# Fitting a helical minibinder to a HEPN domain-containing protein

A protein surface that mixes charged side chains with small and nonpolar ones poses a double problem: a binder must cover the hydrocarbon without stranding the charges. Such a site lies on the target here, a HEPN domain-containing protein from Euryarchaeota, and its partner is a 63-residue minibinder. All structures and binding effects below are computed, not measured.

Target sequence: MATEVEILLNDAHESLEAARVLLENGFYRDAISRAYYAMFYAASALLRAKGVVTKSHRGVIAKFGLEFVNMGIVEKYYAKALSLAETSRERADYDPTYRPSEEEAESIIEDAERFIERVEKALEELK

Starting binder: MTDEEWKETYVAMAAIDDEYEEARRGDDEASPERARELSRLYDEYFGALQEYFREDYPEYRAR

The site is mostly helical, with the target's basic R58, K63, K76 and K80 set among I61, A62, G65, A79 and L84. The binder presents two helices and a trailing loop. Replacements always name binder residues, and each design is compared with the working design, the best so far.

## V11L/M13I

Should V11L/M13I be made, predicted recognition of the target deteriorates sharply. In the binder's first helix, V11 only grazes target L66 and N70, while M13 rests on A62. The variant yields no reliable bound arrangement, so contacts cannot explain the loss.

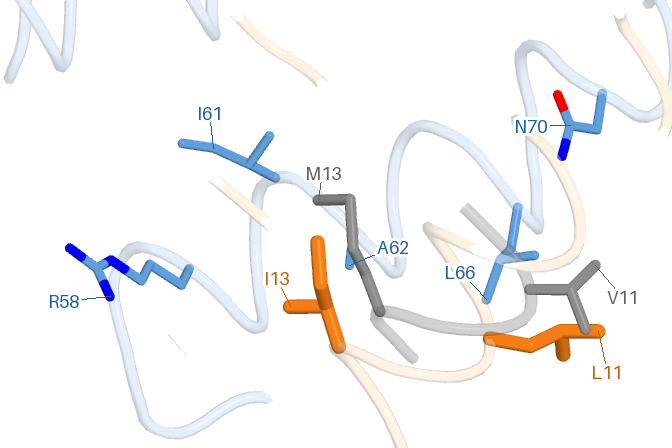
M13I and V11L near target A62, L66 and N70, with old side chains gray, new ones orange and target residues blue. Each close-up shows one of several predicted models, with close polar atoms joined by dashes; the description keeps to bonds found in a majority of the models.

## K7Y/Y10M

Where K7Y/Y10M is made, modelled affinity falls steeply. Binder K7 lies against target N70 and shares a backbone hydrogen bond with it, while Y10 covers target A62, G65, N70 and A79. The variant cannot be placed with confidence, leaving the cause open.

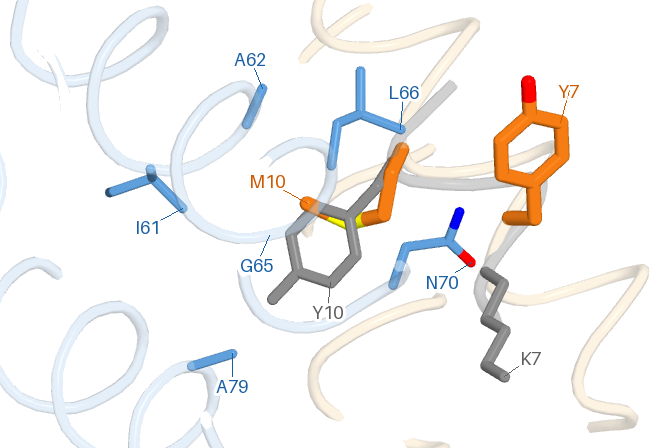
Y10M and K7Y near target A62, G65, N70 and A79.

## W6M/Y10F

Checked in silico, W6M/Y10F looks like an upgrade, and it becomes the working design. M6 keeps tryptophan's contact with target K76 but releases V69. F10 stays on target G65, N70 and A79 but leaves A62. Contacts become fewer, so they do not explain the gain, and neither replacement can claim it alone.

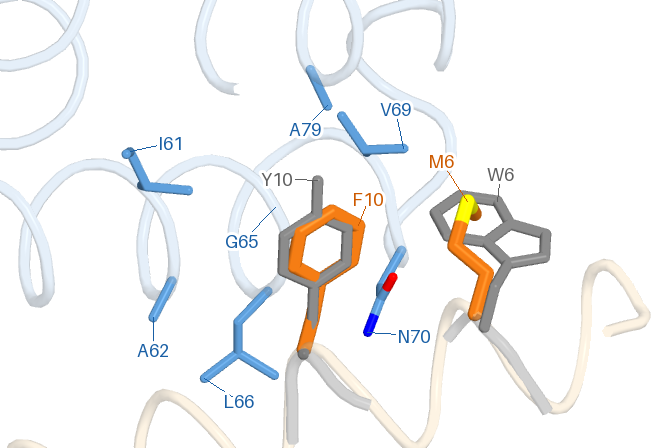
Y10F and W6M near target G65, V69, N70 and A79.

## A14Q/Y42F

Predicted engagement of the target by A14Q/Y42F wanes. Q14 adds target L66 to alanine's contact with K63. In the second helix, F42 still lies against target R58 but lacks the hydroxyl that bonds to its backbone. Either the missing bond or the extra bulk at 14 could be responsible.

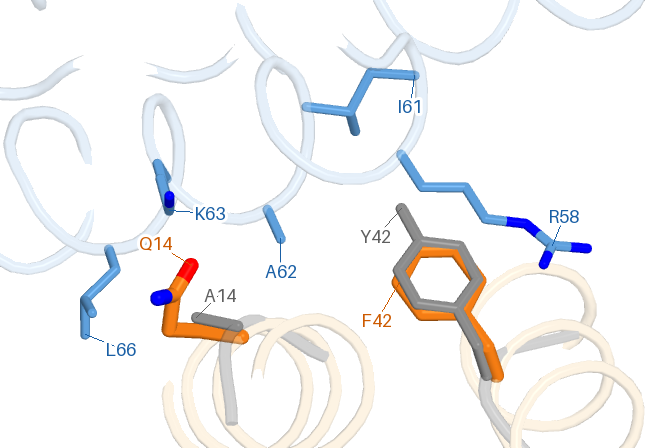
A14Q and Y42F near target R58, K63 and L66.

## D3E/Y42W

The computed effect of D3E/Y42W on binding is negligible. E3 preserves the salt bridge to target K76. W42 gives up the hydrogen bond to target R58 but spreads over both R58 and I61, so broader packing may compensate.

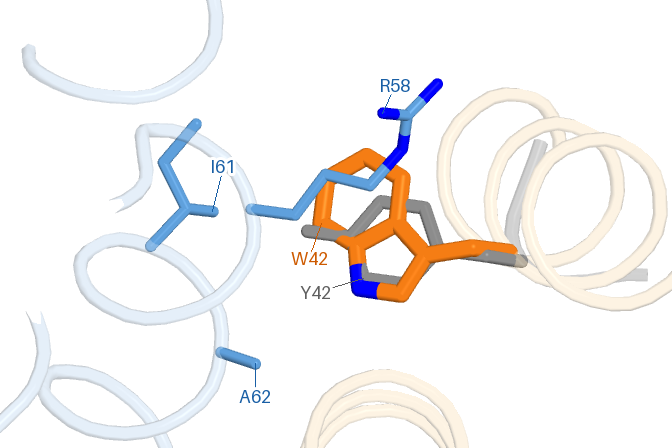
Y42W beside target R58 and I61.

## D17S/R54F

Should D17S/R54F be made, recognition is expected to continue essentially unaltered. S17 touches target R58 as aspartate does, and F54 takes over arginine's contact with target L84. Neither charge appears essential here, and the working design stands.

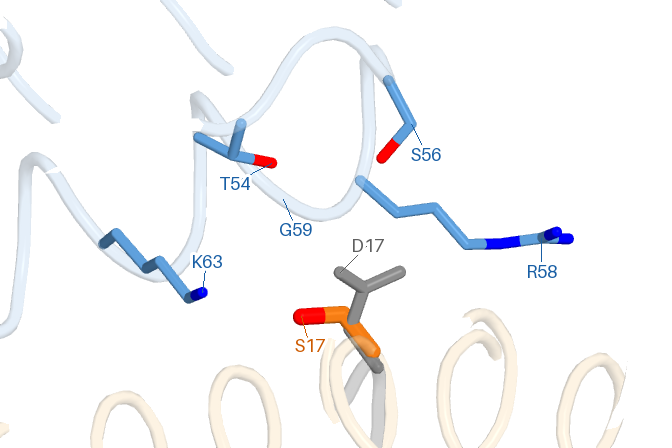
D17S near target S56, R58 and G59.

## D56E/Y57F

Where D56E/Y57F is made, predicted affinity climbs, and both replacements enter the working design. D56, at the end of the second helix, has no lasting contact, whereas the longer E56 lies along target K76 and forms a salt bridge. In the loop, Y57 only brushes target K76, but F57 settles against K76, Y77 and K80. Binder Y60 also gains hydrogen bonds to target Y77 and K80. The pairing plausibly suits lysine, which offers both a charged tip and a hydrocarbon stem.

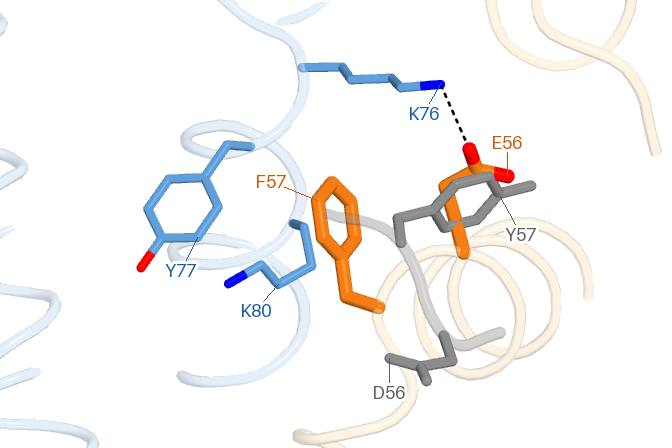
Y57F and D56E beside target K76, Y77 and K80.

## Y42W/F53W

In silico, Y42W/F53W comes out about even. W42 again trades its hydrogen bond for contact with target I61. W53 extends phenylalanine's coverage of target A79 and K80 to K76 and L84, and hydrogen-bonds to S83. Binder Q50 meanwhile loses its hold on target S83 and L84, perhaps cancelling the gain.

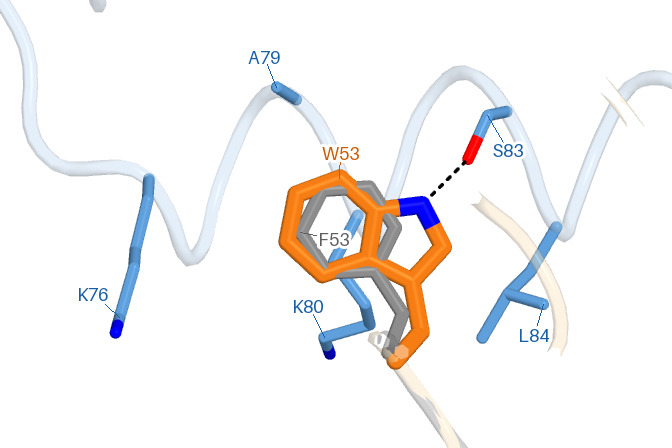
F53W among target K76, A79, K80, S83 and L84.

## Q50H/F53W

Modelled engagement by Q50H/F53W persists nearly unchanged. H50 retains glutamine's hydrogen bonds to target T87 and the S83 backbone, and packs against both residues. W53 again broadens its coverage, while binder R54 leaves target L84. The patch seems to accept larger rings without rewarding them.

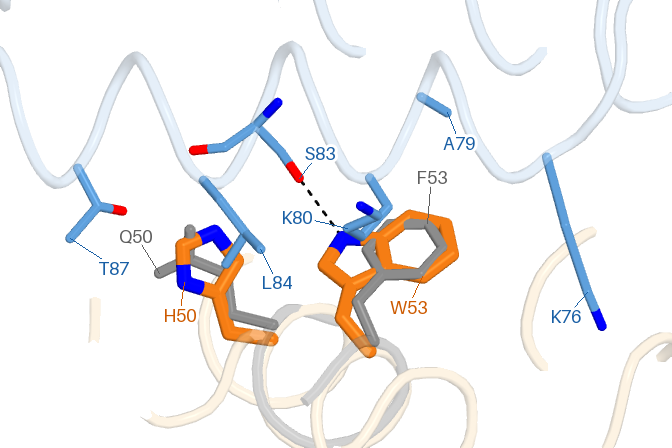
F53W and Q50H near target K80, S83, L84 and T87.

## F10M/D18E

The predicted effect of F10M/D18E is unfavorable. M10 exchanges target A79 for V69, and E18 loses aspartate's salt bridge to target K63. A flexible chain may cover the surface around target G65 less well than a flat ring, and a longer acid may be misaligned with the lysine.

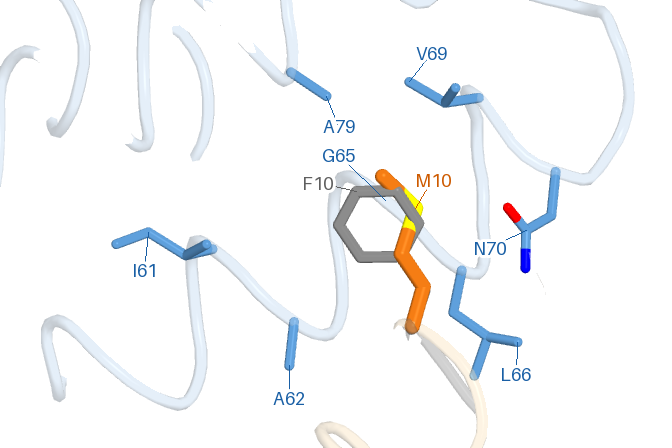
F10M near target G65, V69, N70 and A79.

## M13L/F46V

Should M13L/F46V be made, computed recognition deteriorates. L13 keeps methionine's contact with target A62. In the second helix, F46 spans target I61 and S83, but V46 holds neither, making its short reach the likelier cause.

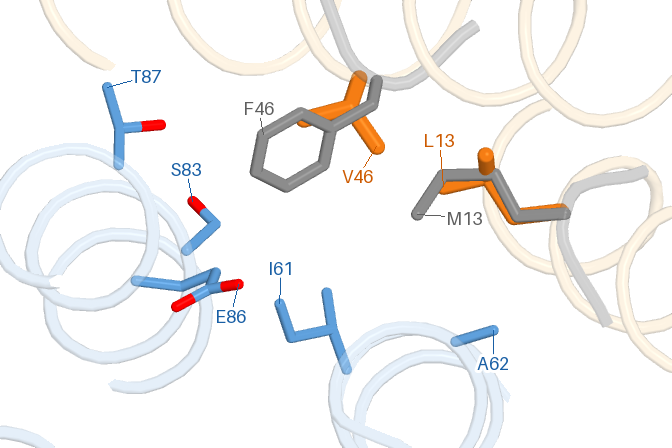
F46V and M13L near target I61, A62 and S83.

## M13F/D18S

Where M13F/D18S is made, expected affinity drops greatly. F13 still rests on target A62, while neutral S18 scarcely reaches K63. The lost salt bridge probably matters, although a rigid ring at 13 may also fit poorly.

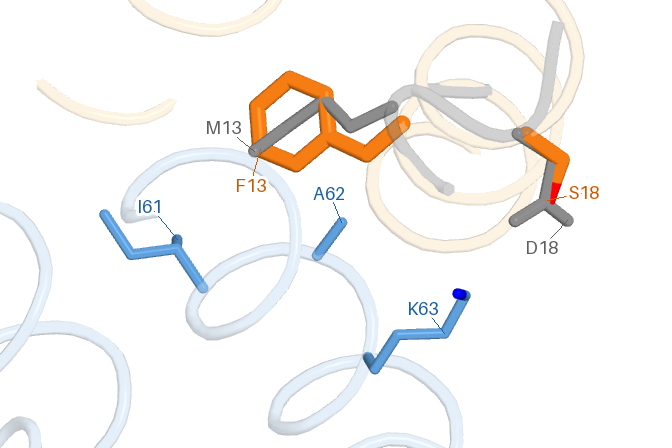
M13F and D18S near target A62 and K63.

## D3E/F10Y

Checked computationally, D3E/F10Y makes little difference. E3 again pairs with target K76, and Y10 regains target A62 while releasing A79. Either ring seems to serve, which hints that the earlier gain owes more to W6M, though no design isolates it.

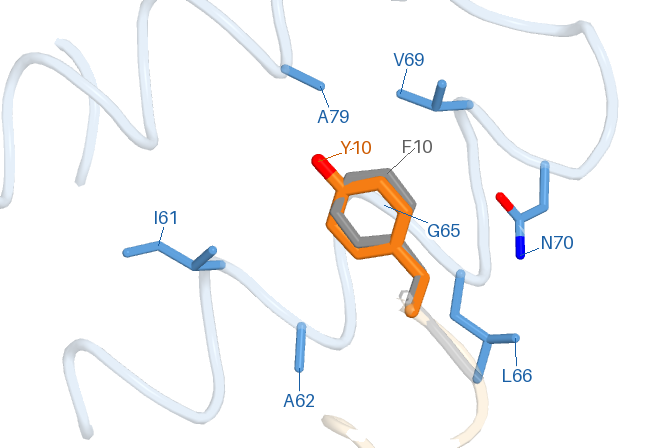
F10Y near target A62, G65, N70 and A79.

## Y42D/E56D

Predicted engagement by Y42D/E56D wanes severely. D42 forms a salt bridge with target R58, but the backbone hydrogen bond disappears, as does binder S39's bond to that arginine. D56 no longer reaches target K76. The new charge pair apparently cannot offset a lost ring and a shortened acid.

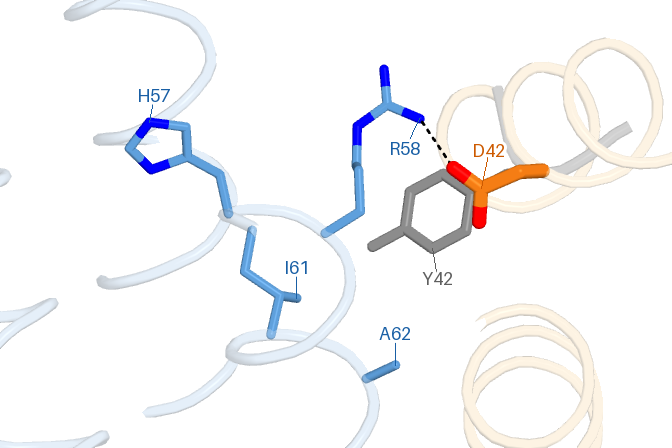
Y42D near target R58 and I61.

## D3E/A14L

The modelled effect of D3E/A14L is strongly unfavorable. E3 keeps its bridge to target K76, as in two neutral designs, so suspicion falls on L14. Where alanine skims the surface, leucine presses on target A62 and K63, and binder D18 loses its bridge to K63. Crowding is a plausible explanation.

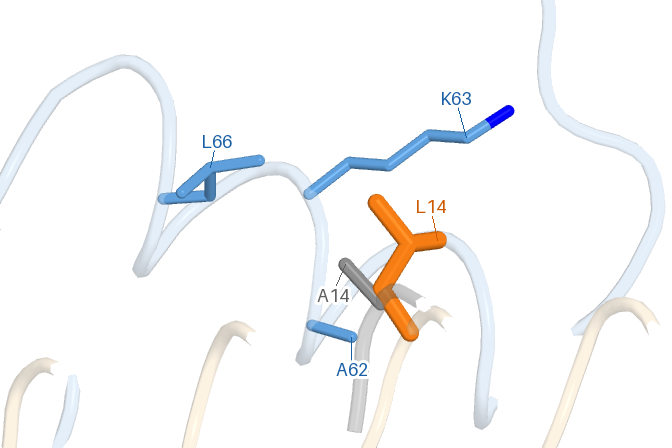
A14L beside target A62, K63 and L66.

## M6L/F46V

Should M6L/F46V be made, predicted recognition deteriorates greatly. V46 again abandons target I61 and S83, while L6 keeps methionine's contact with K76. The loss exceeds that of M13L/F46V, suggesting a cost for leucine at 6 that its contacts do not reveal.

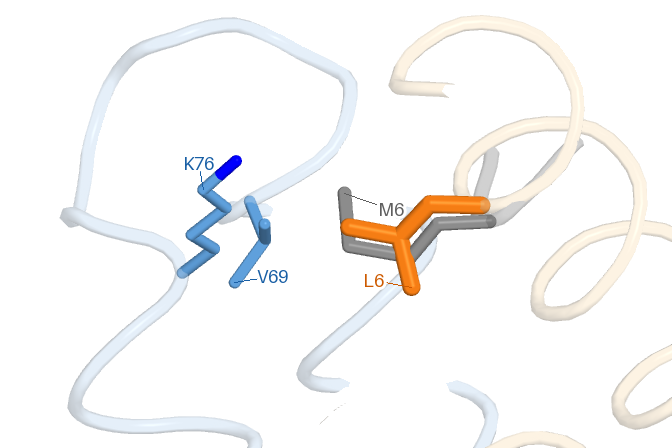
M6L near target V69 and K76.

## F53I/E56D

Where F53I/E56D is made, computed affinity falls sharply. I53 stays on target K80 but moves from A79 to L84, and D56 again forfeits the bridge to K76. Binder F57 and Y60 both release target Y77. The ring and the longer acid may jointly steady this end of the interface.

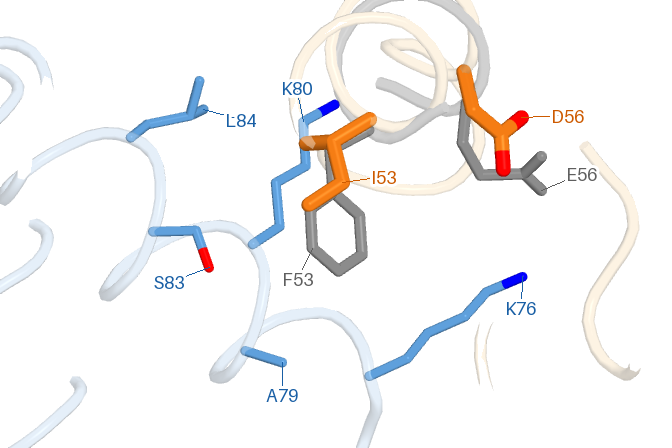
F53I and E56D near target K76, A79, K80 and L84.

## What the target wants from a binder

The best design carries W6M/Y10F/D56E/Y57F and is predicted to bind far better than the start, with a confidently modelled interface.

Final binder: MTDEEMKETFVAMAAIDDEYEEARRGDDEASPERARELSRLYDEYFGALQEYFREEFPEYRAR

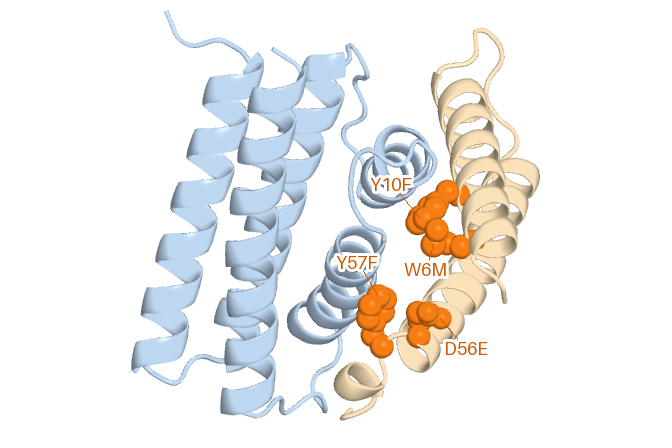
The final complex, with the target pale blue, the binder pale orange and the side chains that differ from the start as orange spheres.

The predictions favor aromatic coverage bordered by acids of suitable length, although paired replacements make each preference an inference. On the binder's first helix, they favor methionine at 6, phenylalanine or tyrosine at 10 over target G65, and a small alanine at 14. Methionine remains the safest choice at 13. On the second helix and loop, they favor tyrosine or tryptophan at 42 against target R58, phenylalanine at 46 across I61 and S83, either phenylalanine or tryptophan at 53, and phenylalanine at 57 along the lysine stems. Glutamine or histidine at binder position 50 supplies hydrogen bonds to target S83 and T87.

Among the binder's acids, the predictions favor aspartate at 18 for target K63 and glutamate at 56 for K76, while either serves at 3. Binder D43, never varied, pairs with target R58. The changes to avoid are added bulk at 14, smaller nonaromatic side chains in place of the rings, and any replacement that pulls the acids at 18 or 56 away from their lysines.